Student: An arginine on a target strand has the tip of a nanobody's long loop resting against it, salt bridge included. The target is the phosphocarrier protein HPr from Halanaerobium.

Target sequence: MINAFYISEDKNNYPFQTNQEEMKGGKNLKSCLIELKNKTGLHARPASQFVSEAKNYESEVEIGKDNRSVNAKSIMGLMTLEASYGDKIKLIVNGNDEDKALKELAELVKSFE

Starting nanobody: QVQLVETGGGLVQAGGSLRLSCAASGSTSSVKTMGWFRQAPGKEREFVATIVRRIGNTYYADSVKGRFTISRDNGKNMVYLQMHSLKPEDTAIYYCAASRLFFSLAPDQYDYWGQGTQVTVSS

The two are predicted to dock like this:
Amino acid sequence: MINAFYISEDKNNYPFQTNQEEMKGGKNLKSCLIELKNKTGLHARPASQFVSEAKNYESEVEIGKDNRSVNAKSIMGLMTLEASYGDKIKLIVNGNDEDKALKELAELVKSFE
Amino acid sequence: QVQLVETGGGLVQAGGSLRLSCAASGSTSSVKTMGWFRQAPGKEREFVATIVRRIGNTYYADSVKGRFTISRDNGKNMVYLQMHSLKPEDTAIYYCAASRLFFSLAPDQYDYWGQGTQVTVSS
């Protein structure tokens, strides 16, 4: 059973990069795009499960859909996104543990049934 | 509270350049992203460009890519919009805005707004 779309980390997983990144130390927001494949998307138990796990990381975590994003460590914020089966979400992380946070949180989303 | 003040607007010929400045003051520590929006008469406020304050990552509307450059000077709490190859359709009031989110193109997710500066591009 495929629970969520798996997206590898490549150059296309970030918001538009600019040439100014090269001039300002080369930092980029860590992100990946995931298509929700579970029947409830990010509602109810999956949403609370995600928020609980996200709070274990020092990094700031946002989830975007379309032109909007929300703080993914806030259950109320996450629920307002209304991310459902078939939606593509962007998981955005920033902080000292961002690599681990992105990997583990993306795997969590893909594990939802 | 965060206050934003734009300067640098004015009248310019098509093909010309302008540089807009936005000074931020107040409790800016929660601001993650600053950006520019514009509004032409009779139209909705539209996204132009954003910059993530601490990282410098930027994002542009398709209509301005390659012509406009957003930048920041965190030491002075400034954000700039360098505009080149201006067209009459760039005529609008340009607003500086600030958000507590890393990414948004939606005006209603920006918490603070300047009063705007007029840019007029004549043919």

How do they meet?

Tutor: All structures and binding effects here are computed, and none is measured. Numbering runs sequentially along each chain, without an antibody scheme. That arginine, target R68, pairs with binder D108. The binder's CDR3 lies along target E62 and N67 through V70, CDR2 reaches target K27 through L29, and K32 in CDR1 forms a salt bridge with target E60. Each variant is compared with the incumbent, the best design so far.

Student: How would you categorise N to D at position 57 with L to H at position 101?

Tutor: Affinity-reducing, by prediction. In CDR3, H101 hydrogen-bonds to target E62 but lacks leucine's contact with V70. D57 in CDR2 finds no lasting partner, and the repositioned binder loses its salt bridge to target R68. Either swap could be responsible.

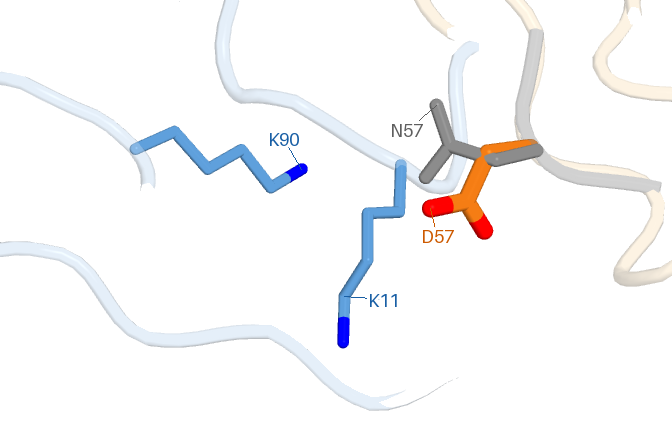
N to D at position 57 with target K11 and K90, the old binder overlaid on the new pose (old side chain gray, new orange, target blue). The close-ups each come from a single predicted structure, whose polar contacts are dashed; some don't hold up in repeat predictions, and the text doesn't count them.

Student: What is your verdict on N to A at position 57 with Q to D at position 109?

Tutor: A large predicted hindrance, with no dependable bound structure. Binder Q109 in CDR3 rests on target R68 and hydrogen-bonds to the S69 backbone. Aspartate is shorter and lacks that amide donor, but I cannot separate its effect from alanine's.

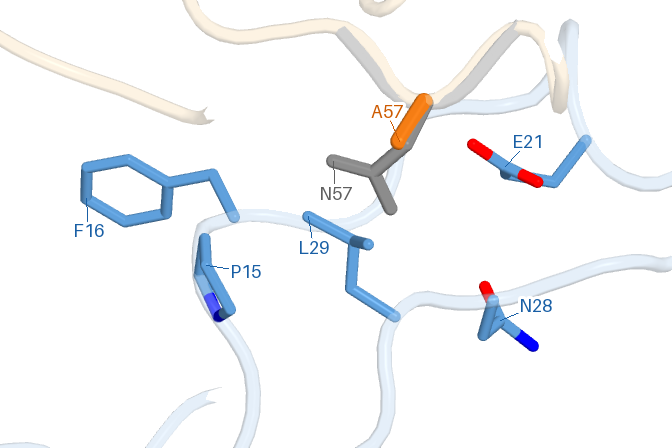
N to A at position 57, overlaid on the earlier pose with target P15, F16, N28 and L29.

Student: Does G to K at position 56 with L to R at position 101 weaken the interaction?

Tutor: Yes, in the prediction. K56 in CDR2 only grazes the target loop around G25. R101 hydrogen-bonds to the target's S69 backbone but gives up leucine's packing against E62 and V70, perhaps a poor trade.

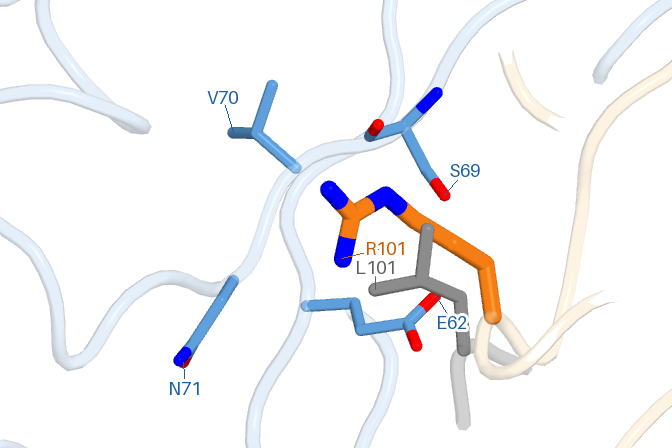
L to R at position 101, with target E62, S69 and V70.

Student: If N to D at position 57 were the only difference, would binding remain the same?

Tutor: Yes, predicted binding is about level. D57 settles against target N28 and hydrogen-bonds to the L29 backbone, while binder L101 slips off target V70, possibly cancelling the gain. The incumbent stays. This also points to histidine as the likelier culprit in the first variant.

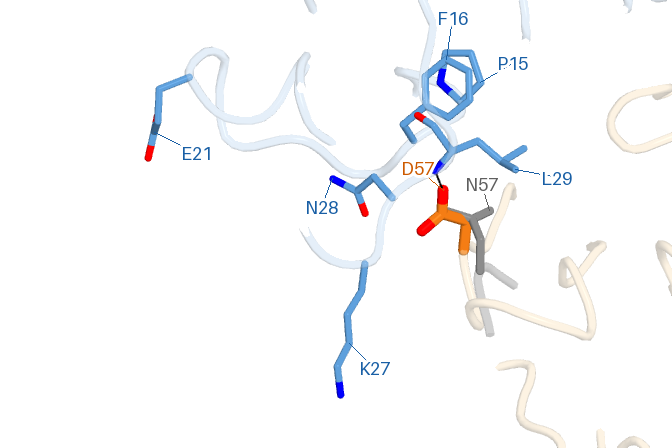
N to D at position 57, with target K27, N28 and L29.

Student: Would I to V at position 55 with S to N at position 104 compromise the hold?

Tutor: Yes, the modelled hold loosens. The shorter V55 in CDR2 keeps target K27 and L29 but loses N28, and binder A106 leaves target R68. CDR3 position 104 only skims the target either way. Neither swap is isolated.

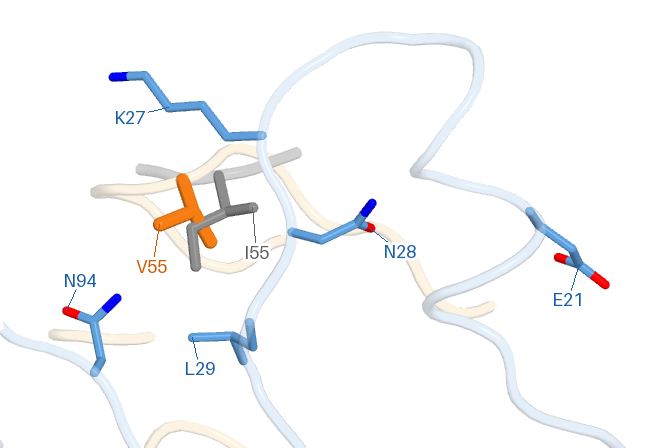
I to V at position 55, with target K27, N28 and L29.

Student: So if I introduce N to D at position 57 and L to I at position 105, does binding go down?

Tutor: Yes, predicted binding drops sharply, and no reliable pose emerges. D57 alone is neutral, so suspicion falls on I105. In CDR3, L105 lies against target N67 and shares a backbone hydrogen bond with it; branching nearer the backbone may disturb that fit.

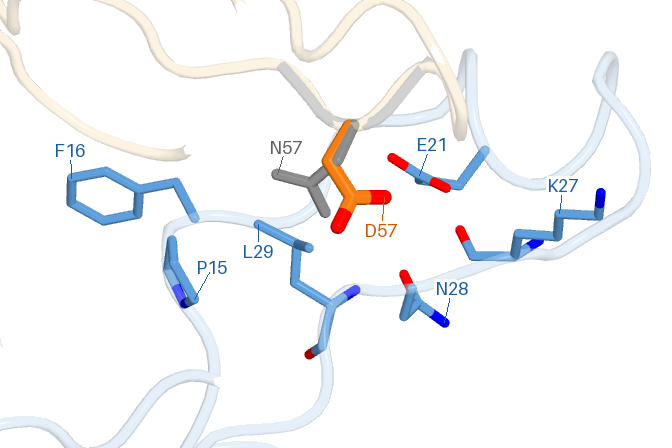
N to D at position 57, overlaid on the earlier pose with target K27, N28 and L29.

Student: Which category fits F to L at position 102?

Tutor: Affinity-enhancing, as predicted. This CDR3 residue loses contact with target E60 but keeps L29, E62, N94 and its backbone hydrogen bond to E62. Leucine may settle more easily as the binder adjusts, though the contacts do not explain the gain. This variant becomes the incumbent.

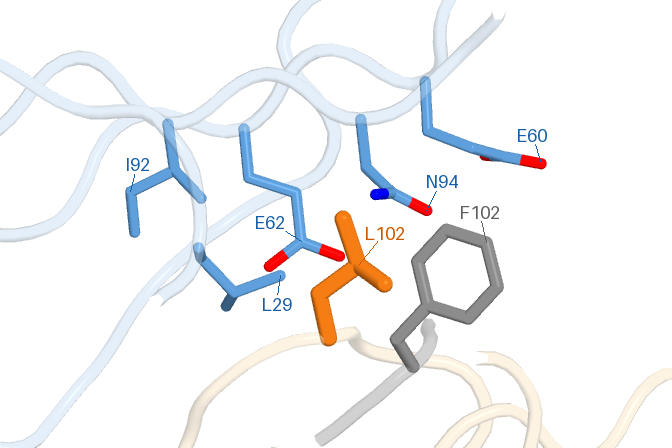
F to L at position 102, with target L29, E60, E62 and N94.

Student: Is F to L at position 103 a help, a hindrance, or neither?

Tutor: A major predicted hindrance. Leucine preserves this CDR3 residue's backbone hydrogen bonds to target E62 and S69 and still touches I92, but loses the ring's packing against N67 and S69. Target V70 and R68 lose contacts too. The broad ring probably helps seat the whole loop.

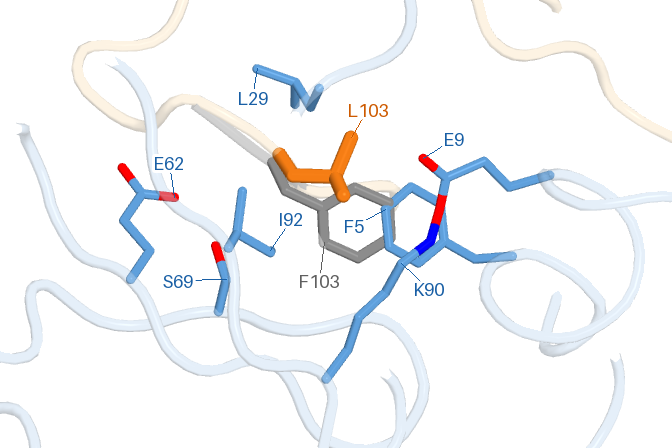
F to L at position 103 with target E62, S69 and I92, the old binder overlaid on the new pose.

Student: Does L to V at position 102 with D to P at position 108 weaken the interaction?

Tutor: Yes, severely in the prediction, which yields no trustworthy complex. Valine has less reach toward target L29, while proline removes the charge that pairs with target R68 and constrains CDR3. Either could be at fault.

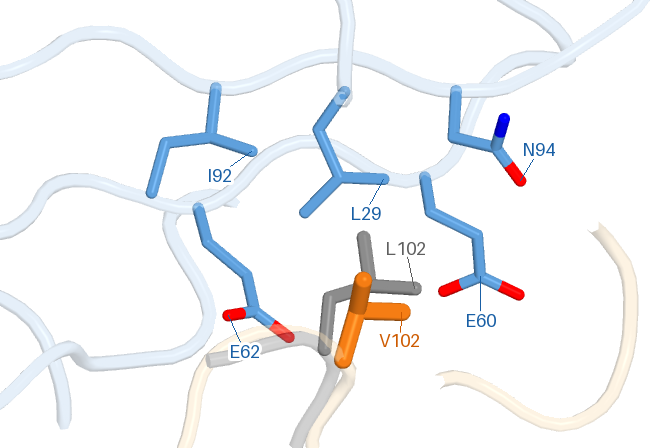
L to V at position 102, overlaid on the earlier pose with target L29, E62 and N94.

Student: With only G to R at position 56 and N to D at position 57, would binding remain the same?

Tutor: No, it is predicted to decrease. D57 bonds to the target's L29 backbone, but R56 merely brushes the stretch from E21 to G26. Meanwhile, binder L101 loses target V70 and F103 loses N67, so CDR3 may be paying for the rearrangement.

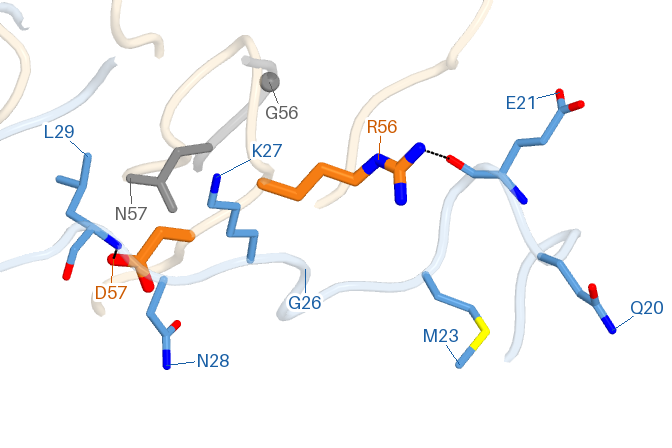
G to R at position 56 and N to D at position 57, with target E21, G26, N28 and L29.

Student: Would L to I at position 101 with L to Y at position 105 compromise the hold?

Tutor: Yes, the predicted hold suffers badly, with no credible docking. The leucines sit against target V70 and N67, respectively. Altered branching at the first or a bulky ring at the second could unseat CDR3.

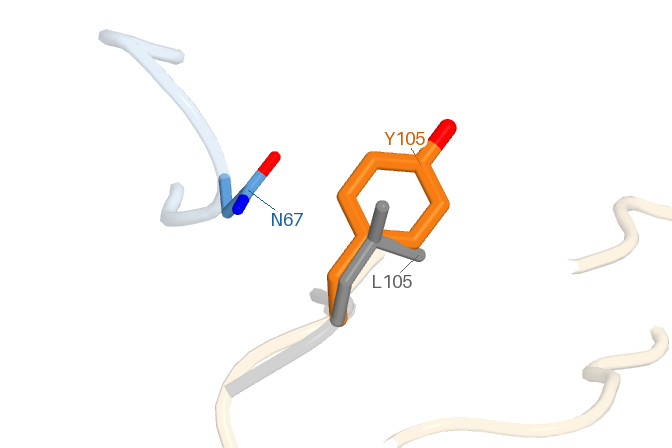
L to Y at position 105, overlaid on the earlier pose with target N67.

Student: If I introduce L to V at position 101 alone, does binding go down?

Tutor: Yes, steeply in the prediction. Valine loses target V70 and hardly reaches E62, and binder F103 loses its backbone hydrogen bond to E62. New polar contacts elsewhere do not compensate. Being hydrophobic seems insufficient here without leucine's length and shape.

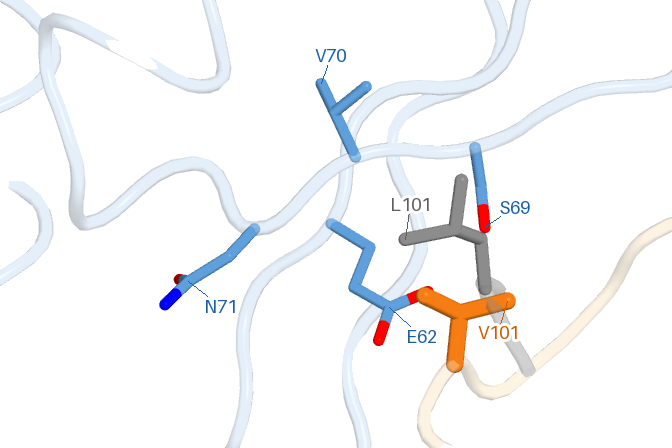
L to V at position 101, with target E62, S69 and V70.

Student: How would you categorise K to H at position 32?

Tutor: Affinity-reducing, as computed. Histidine still touches target E60, but the salt bridge disappears. A shorter, mostly uncharged side chain is presumably a poorer partner for that carboxylate.

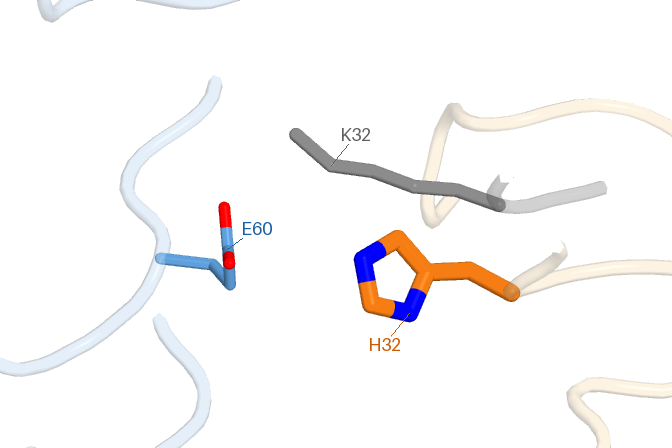
K to H at position 32, with target E60.

Student: What is your verdict on R to L at position 54 with F to L at position 103?

Tutor: A large predicted hindrance. CDR2 position 54 gives up only faint contact with target N94 and G95. L103 again loses packing against target N67 and S69, and since it does comparable harm alone, we learn little about L54.

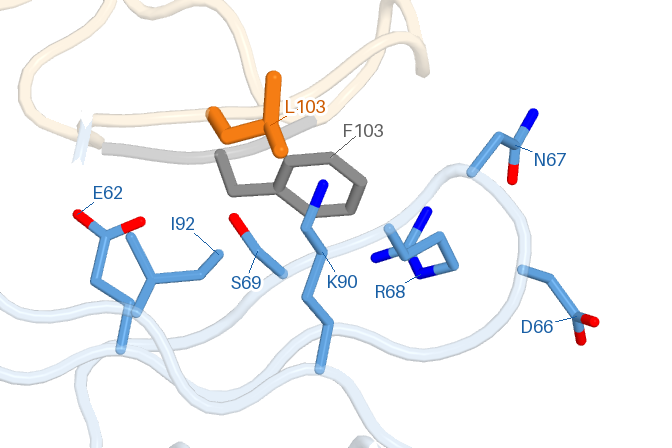
F to L at position 103, with target N67, S69 and I92.

Student: Does I to A at position 55 with G to R at position 56 weaken the interaction?

Tutor: No, the predicted interaction tightens. A55 keeps target L29, while R56 lies along G25 through K27 and makes a backbone-to-backbone hydrogen bond with K27. Binder N57 also bonds to the target's L29 backbone. Alanine may make room for a fit that arginine misses beside isoleucine, but the credit belongs to the pair. Both enter the incumbent.

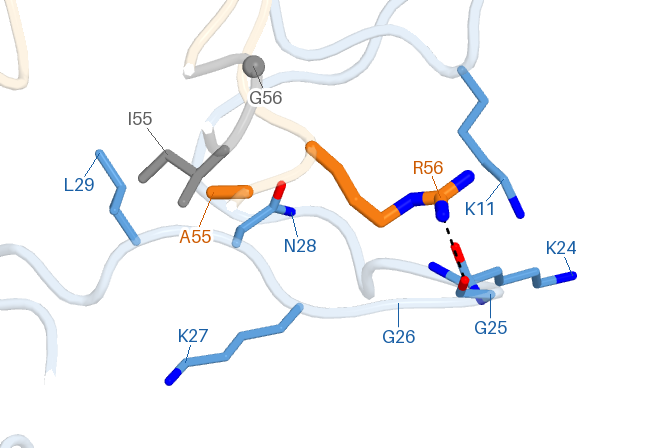
I to A at position 55 and G to R at position 56, with target G25, G26, K27 and L29.

Student: If K to Y at position 32 were the only difference, would binding remain the same?

Tutor: No, it is predicted to fall greatly. Tyrosine touches and hydrogen-bonds to target E60 but cannot form a salt bridge. Together with the histidine variant, this suggests that the positive charge matters.

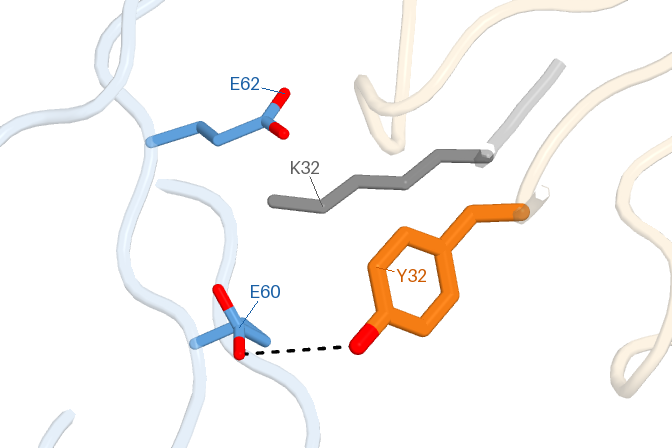
K to Y at position 32, with target E60 and E62.

Student: Would N to D at position 57 with Y to N at position 59 compromise the hold?

Tutor: Unlikely; the predicted hold tightens. D57 keeps the hydrogen bond to the target's L29 backbone and adds contact with N28. CDR2 position 59 loses just a glancing touch on target S8. Aspartate may suit the reshaped loop, or removing tyrosine may help. Both swaps are carried forward.

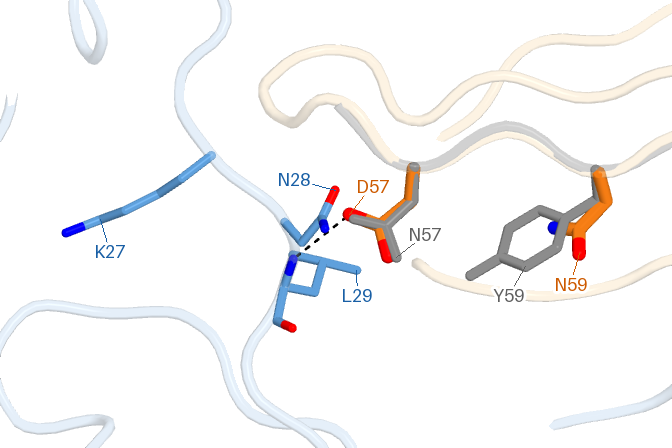
N to D at position 57 and Y to N at position 59 with target K27, N28 and L29, the old binder overlaid on the new pose.

Student: So if I introduce L to Y at position 102, does binding go down?

Tutor: No, predicted binding holds roughly steady. Tyrosine adds hydrogen bonds to target E60 and N94, but binder K32 loses packing against E60, and positions 102 and 103 both leave target I92. These changes may cancel, and leucine stays.

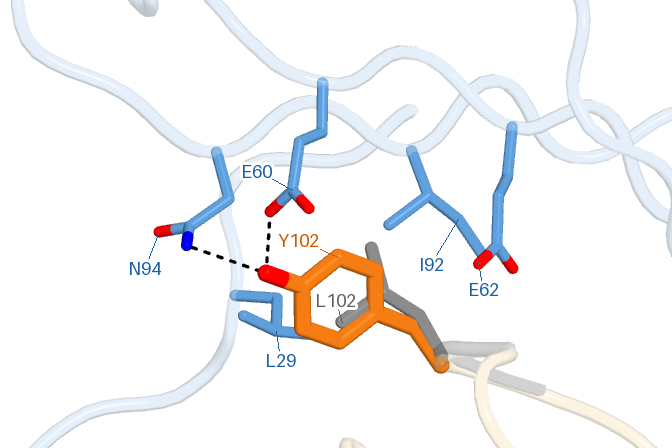
L to Y at position 102 with target L29, E60, I92 and N94, the old binder overlaid on the new pose.

Student: Which category fits D to L at position 57?

Tutor: Strongly affinity-reducing, by prediction. Leucine cannot accept the hydrogen bond from the target's L29 backbone and contacts I7 instead. Binder R56 also loses its packing against target G26 and K27, suggesting that a polar residue at 57 steadies its neighbour.

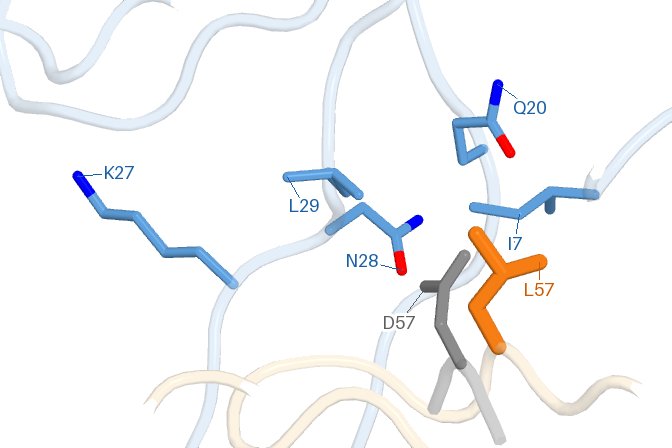
D to L at position 57, with target I7, K27, N28 and L29.

Student: Which design comes out best, and what does this target want?

Tutor: The incumbent with A55, R56, D57, N59 and L102 is predicted to bind far better than the start, and its modelled interface is a confident one.

Final sequence: QVQLVETGGGLVQAGGSLRLSCAASGSTSSVKTMGWFRQAPGKEREFVATIVRRARDTNYADSVKGRFTISRDNGKNMVYLQMHSLKPEDTAIYYCAASRLLFSLAPDQYDYWGQGTQVTVSS

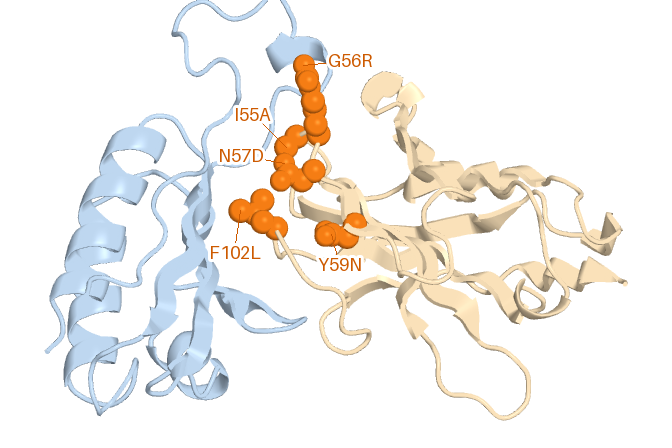
The whole final complex, with the target pale blue, the binder pale orange and side chains that differ from the start as orange spheres.

Tutor: The predictions favor a closely fitted CDR3: leucine at 101 against target E62 and V70, leucine or tyrosine at 102 against L29, and phenylalanine at 103 across N67, S69 and I92. They support keeping L105 beside target N67, and D108 and Q109 beside R68, although that evidence comes only from paired swaps.

In CDR1, they favor positively charged lysine at 32 opposite target E60. In CDR2, they favor small A55 together with R56 along the target's glycine loop, and a hydrogen-bond acceptor at 57 for the L29 backbone. Avoid shorter or polar side chains at 101, losing the ring at 103, uncharged replacements at 32 and leucine at 57.